Student: An arginine sits beside a patch of aromatic and aliphatic side chains on this target, a phosphoenolpyruvate-utilizing N-terminal domain-containing protein from Lactobacillaceae.

The target sequence is: VGIDKSYLLVDPSLAFPYNEKIKDVAAEESRLDKALSASKDDLKKIEAKAEKNLGKEEAEVFQAHITILSDPELVSGIKAQIEHKQINAESALKNVTDNYIATFETMTDNAYMQERAADIRDIAKRVTSH

The starting minibinder, of 91 residues, is: SSEENDRMAEALFNMAELILKKMKEVQKKIKEAEDDDDDDDDELRRLKQLRKDLKFLFRMLRAKARIYAKNPEYMRRKRRIDKRFERILSQ

Predicted starting complex, target first:
């Protein structure tokens, strides 16, 4: 039974072909916009439940993630990859977020960096799941 | 705890200030590369992409810092950091 071993493997639910080419940029960018919107909608529902059940301070964590998902450099960076490299949105997102993580690694001691890299990875995983 | 929040806020602001310092260095290098007519277009593209990445990282850190930076001292520091960011962007 594979639960113990499957989480040690490259995640097979990373279910997109890395850097696979696309034919229709506009359709792929529409697909990205829908995934971003769905991710933000999920976070808004979680934020509302957290505010009701736990309070405003706890809910602020989810609002911060919504802000990050709306960042214009993130969105434009992903779209530029789709446009220029003709790759699927999941690969474009991975490329952009991997570059953010690599940039952190050039600038800072590692004591705090792993948590910030995890934040970036969590955001990418949420969007990709849509 | 209040002590843990203060440590997190301090760490996030220190990282944000490092990013601002790097942004200023990158902006200077972009200006130098544009003044040099040599064909180092790959370096200029790399520097412009790095500037975009640093903008995102700064705004991400700012968004996270809001969770922890509640007292007036950290709110004043946030305002100073935000002004530095805008000044660099206007150059």
């Amino acid at each position: 039974v594979g639960i113990d071993k499957s989480y040690l493997l490259v995640d097979p639910s990373l279910a997109f072909p890395y850097n696979e080419k696309i034919k229709d940029v506009a359709a792929e960018e529409s697909r990205l916009d829908k995934a971003l919107s769905a991710s933000k909608d999920d976070l808004k529902k979680i934020e509302a439940k957290a505010e009701k059940n736990l309070g405003k301070e706890e809910a602020e964590v989810f609002q911060a993630h919504i802000t990050i998902l709306s960042d214009p450099e993130l969105v434009s960076g992903i779209k530029a990859q789709i446009e220029h490299k003709q790759i699927n949105a999941e690969s474009a997102l991975k490329n952009v977020t991997d570059n953010y993580i690599a940039t952190f690694e050039t600038m800072t001691d590692n004591a705090y960096m792993q948590e910030r890299a995890a934040d970036i990875r969590d955001i990418a995983k949420r969007v990709t799941s849509h | 705890s209040s002590e843990e929040n203060d440590r997190m806020a301090e760490a996030l602001f220190n990282m944000a200030e490092l990013i601002l310092k790097k942004m200023k260095e990158v902006q200077k290098k972009i200006k130098e590369a544009e003044d040099d007519d040599d064909d180092d277009d790959d370096e200029l593209r790399r520097l412009k992409q790095l500037r975009k990445d640093l903008k995102f990282l700064f705004r991400m850190l700012r968004a996270k810092a809001r969770i922890y930076a509640k007292n007036p001292e950290y709110m004043r520091r946030k305002r100073r950091i935000d002004k530095r960011f805008e000044r660099i962007l206007s150059q």

How do they meet?

Tutor: The binder's second helix lies across that arginine, R116, and the target's I68, Y100 and F104, while its first helix reaches target M107 and Y112. All structures and outcomes here are computed predictions, with no binding measurements behind them. Each trial is compared with the parent, the best design so far.

Student: What does F56→M do in the binder's second helix?

Tutor: Computed binding goes down sharply. The parent's ring nestles among target I68, D71, L74 and Y100, whereas the variant cannot be placed reliably. A flexible methionine probably fills that space less well.

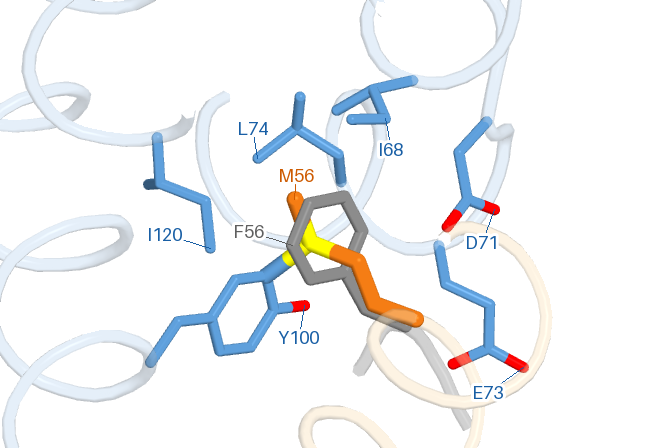
Binder F56→M is shown with target I68, D71, L74 and Y100, the old side chain gray, the new one orange and target residues blue. These views use one predicted model apiece and draw its polar contacts as dashes; some don't hold up in repeat predictions, and the text doesn't count them.

Student: And K55→N with K64→S?

Tutor: The pair comes out behind in the prediction. Binder N55 only grazes target E73, which the lysine rested against. Binder S64 escapes the like charge of target R116 but gives up a salt bridge to target D119. Either shortened side chain could be responsible.

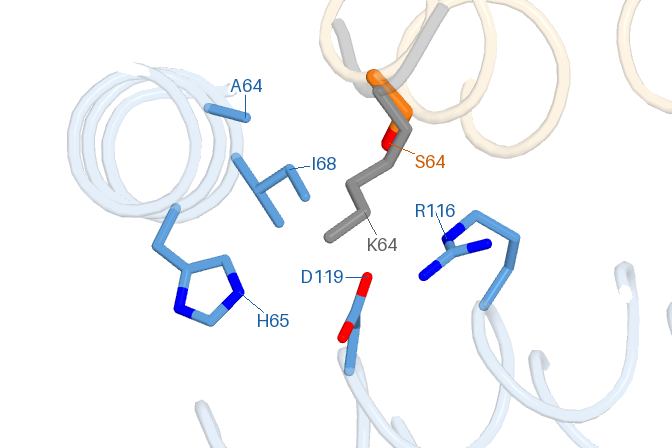
Binder K64→S is shown near target A64, R116 and D119.

Student: What about M8→Q, L12→V and L18→F in the first helix?

Tutor: They are predicted to be very damaging. Binder Q8 loses most of the methionine's contact with target Y112, though V12 now meets that ring. Binder F18 settles against target M107 as binder K22 leaves it. These exchanges don't clearly explain so large a drop.

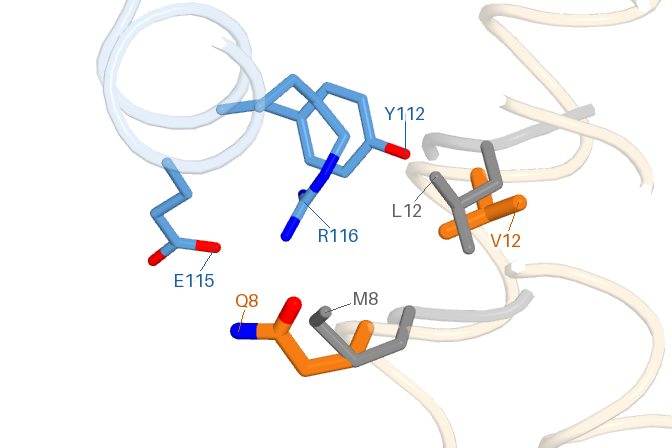
Binder M8→Q and L12→V appear beside target Y112, E115 and R116.

Student: How do L57→P and R59→H fare?

Tutor: They are predicted to impair binding severely. In the parent, L57 lies against target T103 and F104, and R59 pairs with target D71; the variant has no dependable placement. Proline may disrupt the helix, and histidine may forfeit the charge pair.

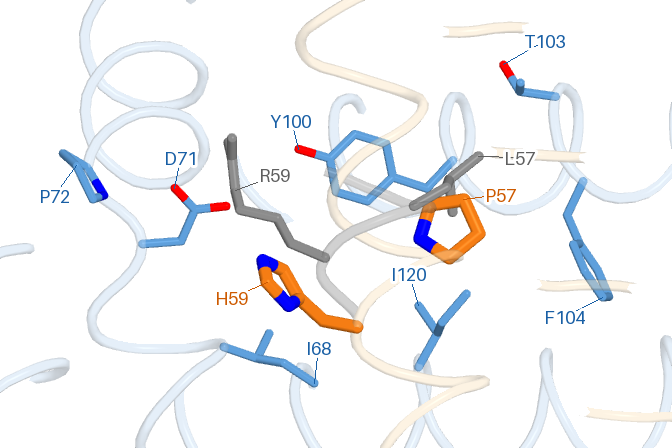
Binder L57→P and R59→H are drawn with target D71, T103 and F104.

Student: What follows from L12→F, D53→Q and F56→L?

Tutor: That design falls far behind in the prediction, and its contacts are uncertain. The parent's L12 only brushes target R116, while its D53 and F56 both meet target Y100. Losing the ring at 56 is a plausible cause, given the methionine result, but it isn't isolated here.

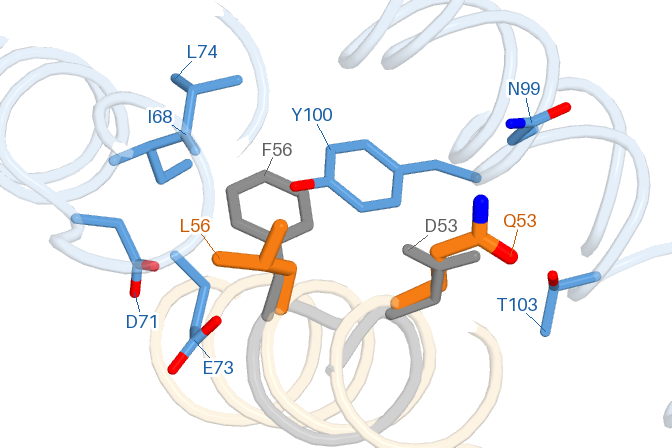
Binder F56→L and D53→Q are overlaid on the parent's pose, with target I68, L74, N99 and Y100.

Student: And L12→S, F56→Y and R59→N?

Tutor: The set is computed to be strongly unfavorable, with no trustworthy bound arrangement. Tyrosine brings a hydroxyl to the largely nonpolar spot by target I68 and L74, and asparagine has no charge to offer target D71. Their effects can't be separated from the serine's.

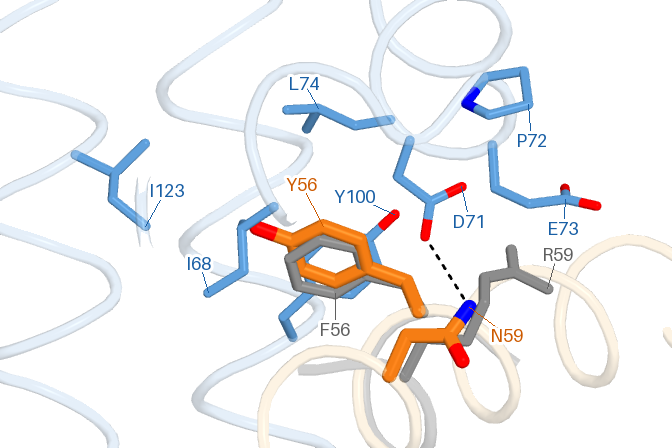
Binder F56→Y and R59→N appear among target I68, D71, L74 and Y100.

Student: What does R59→H do alone?

Tutor: Computed binding drops steeply. The parent's arginine forms a salt bridge with D71 in a target loop, and with histidine the binder's position becomes uncertain. Being shorter and mostly neutral, histidine probably lacks both the reach and the charge.

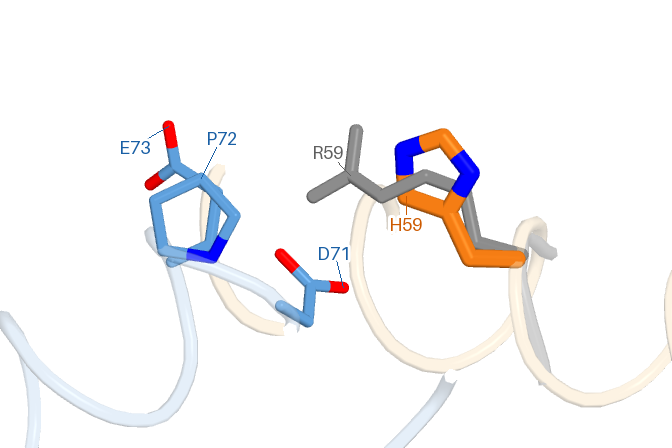
Binder R59→H is shown beside target D71, P72 and E73.

Student: How about M8→R with R66→K?

Tutor: This pair comes out ahead in the prediction and becomes the parent. Binder R8 touches target Y112 more lightly than methionine did, and K66, in the second helix, loses the arginine's faint contacts with target E60 and Q63. The contacts don't explain the gain.

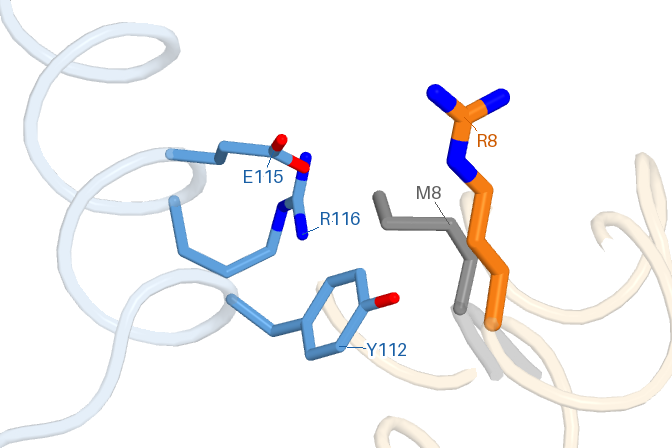
Binder M8→R is drawn with target Y112, E115 and R116.

Student: What happens with L18→F by itself?

Tutor: It is predicted to impair binding. Leucine skims target M107 and T108, while phenylalanine presses against M107, as binder L54 now does too. However, binder M15 loses target Y112, so the bulkier residue may shift the first helix.

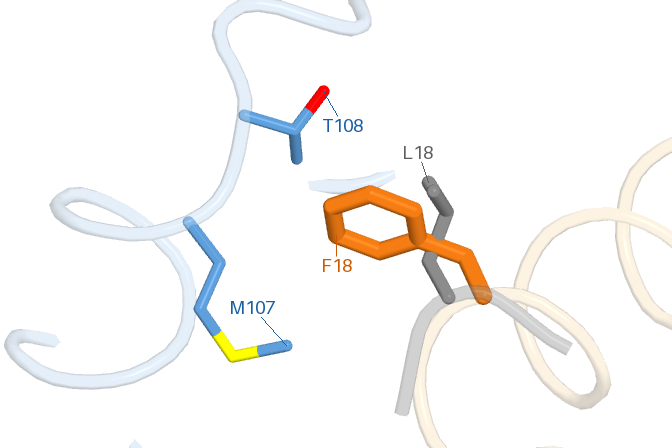
Binder L18→F appears next to target M107 and T108.

Student: What about E4→D with L57→F?

Tutor: Together they are computed to be highly unfavorable, and the variant's placement is unreliable. The parent's E4, early in the first helix, hardly reaches target Y112, while its L57 sits against target Y100, T103 and F104. A ring may be too bulky there, though this trial doesn't separate the two substitutions.

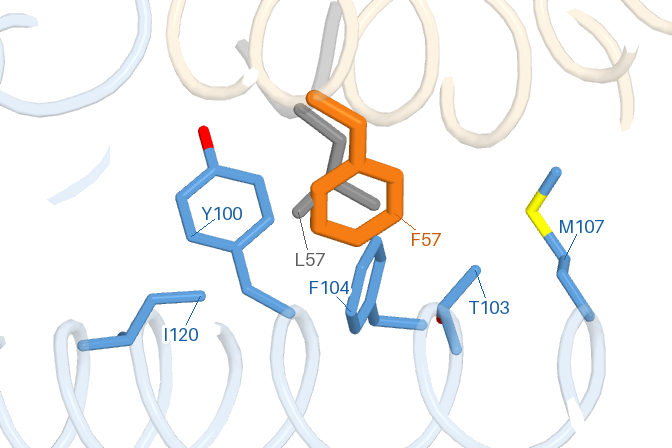
Binder L57→F is shown with target Y100, T103 and F104.

Student: And M15→E?

Tutor: Computed binding goes up, and the substitution is kept. Methionine lay against target Y112 and M113; glutamate meets target F104, hydrogen-bonds to N110 and forms a salt bridge with R116. Those polar partners probably repay the cost of bringing a charge into the interface. Elsewhere, binder D53 gains a hydrogen bond to target N99, while binder M60 loses target F104 and R116.

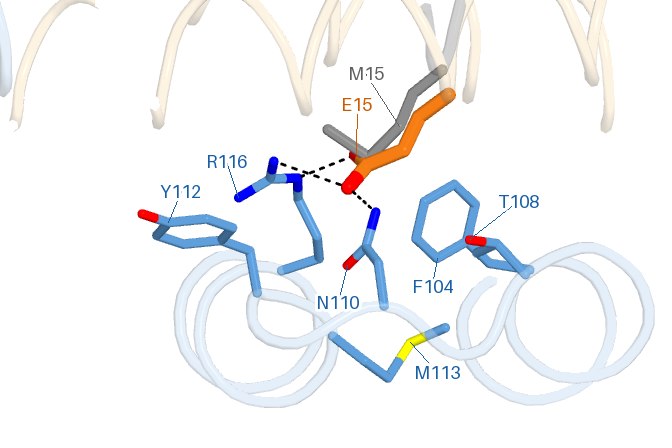
Binder M15→E is drawn among target F104, N110, Y112, M113 and R116.

Student: How does D53→N fare?

Tutor: It comes out behind in the prediction. Both side chains rest on target Y100, but asparagine hydrogen-bonds to target T103 where aspartate bonded to N99. The change of partner or the lost charge may account for the cost.

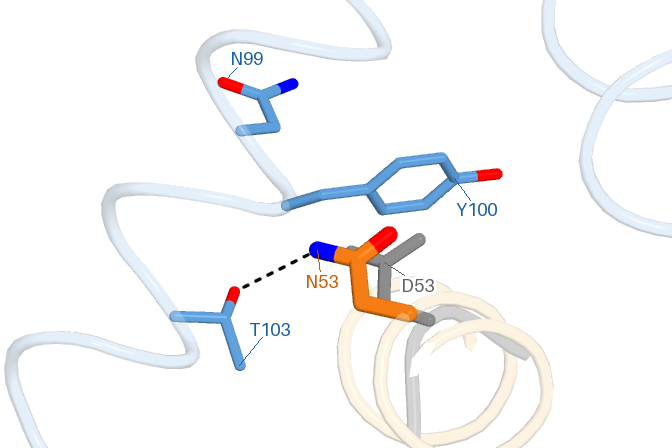
Binder D53→N appears beside target N99, Y100 and T103.

Student: What follows from E15→N with F56→M?

Tutor: The combination is predicted to be severely damaging, leaving no reliable picture of the complex. It removes both the charge that pairs with target R116 and the ring seated among target I68, L74 and Y100. F56→M alone was very costly in an earlier parent, so the asparagine's share is unclear.

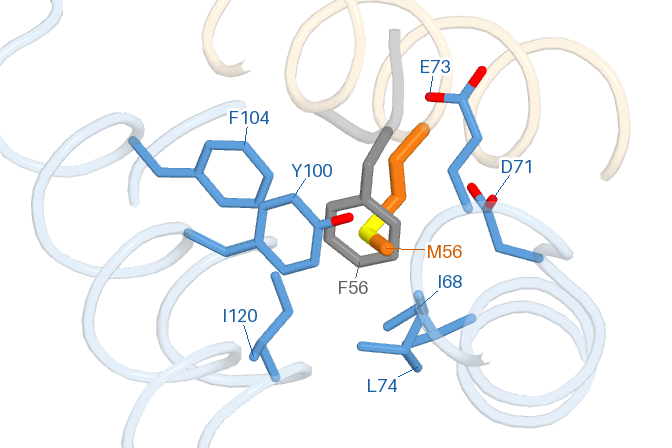
Binder F56→M is drawn with target I68, D71, L74 and Y100.

Student: And D53→N, M60→F and K78→L?

Tutor: They are predicted to improve binding, and all three pass into the parent. Binder F60 keeps the methionine's contacts with target I68 and I120 and adds R116 and D119. Binder N53 again bonds to target T103, while position 78, in the third helix, has no lasting target contact with either side chain. Since D53→N alone was unfavorable, the ring's broader packing is a plausible source of the gain, but no trial isolates it.

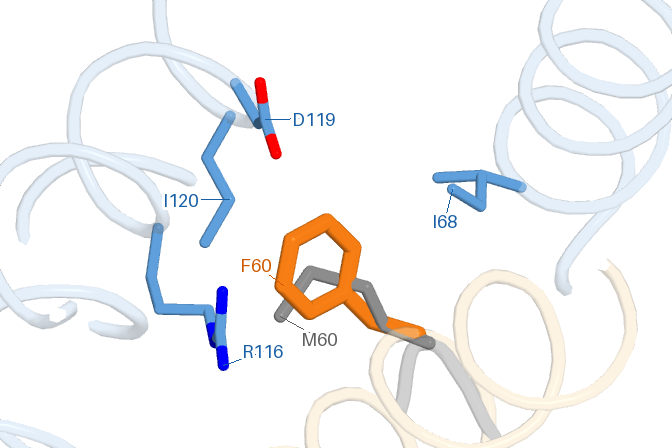
Binder M60→F is shown with target I68, R116, D119 and I120.

Student: What do E15→N and K52→N do?

Tutor: Computed binding goes down by a wide margin. Binder N15 lies against target M113, giving up the glutamate's contacts with target F104, N110 and R116. Binder N52 still meets target E73, although without a complementary charge. The losses at 15 look like the likelier cause, but both substitutions may contribute.

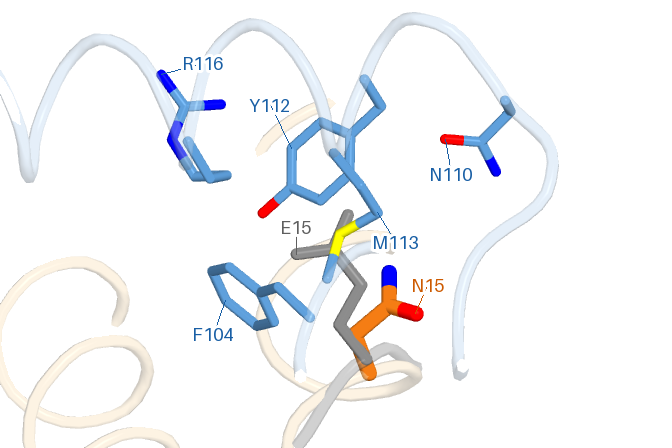
Binder E15→N appears among target F104, N110, M113 and R116.

Student: How about A11→K with K55→R?

Tutor: That pair lands far behind in the prediction. Binder K11 keeps the alanine's contact with target Y112 and gains a salt bridge to target E115, but it brings positive charge close to target R116. Binder R55 loses the lysine's salt bridge to target E73. Binder E4 and R8 also lose contacts with target Y112, and binder E15 its hydrogen bond to target N110. Crowding around 11 and the lost charge pair at 55 could both matter.

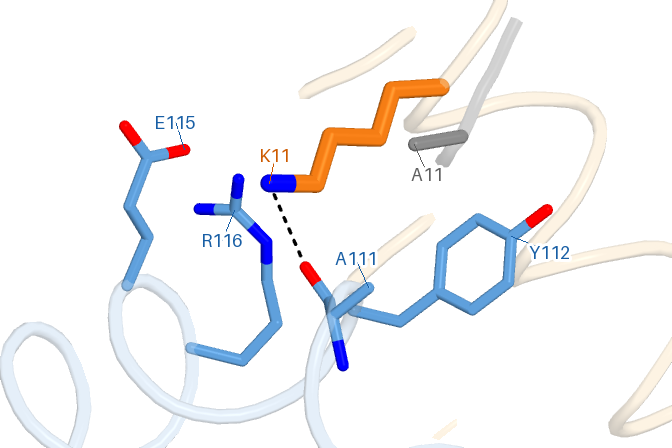
Binder A11→K is drawn beside target Y112, E115 and R116.

Student: Which design is best overall?

Tutor: The one carrying M8→R, E15 in place of methionine, D53→N, M60→F, R66→K and K78→L. It comes out far ahead of the start in the prediction, with a confidently modelled interface.

Its sequence is: SSEENDRRAEALFNEAELILKKMKEVQKKIKEAEDDDDDDDDELRRLKQLRKNLKFLFRFLRAKAKIYAKNPEYMRRLRRIDKRFERILSQ

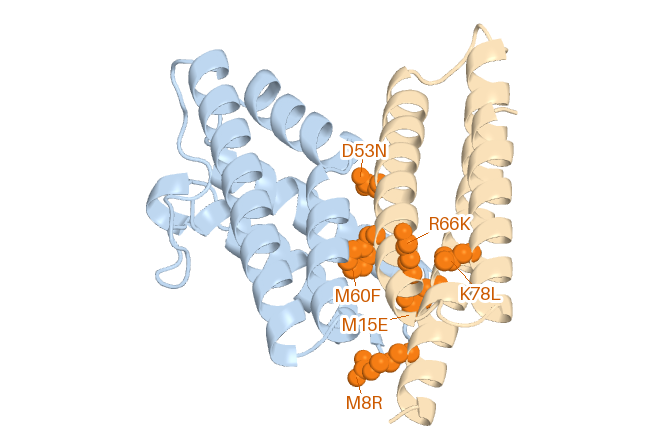
The whole final complex is shown with the target pale blue, the binder pale orange and the side chains that differ from the start as orange spheres.

Student: What does this target want from a binder?

Tutor: The predictions favor a nonpolar core on the binder's second helix: phenylalanine at 56 among target I68, L74 and Y100, leucine at 57 against target T103 and F104, and probably phenylalanine at 60 by target I68 and I120.

Around that core, they favor long side chains of complementary charge. The clearest cases are binder R59 with target D71, and binder E15 with target R116 and N110. In the final model, binder R8, K55, K64 and K70 also pair with target E115, E73, D119 and E60, respectively, and the small binder A11 rests on target Y112, although none of these is tested alone.

The predictions argue against replacing binder F56 or R59 and against phenylalanine at 18. With less certainty, because the substitutions come in groups, they also disfavor proline or a ring at 57, asparagine at 15, short neutral side chains at 55 and 64, and a long positive one at 11, next to target R116.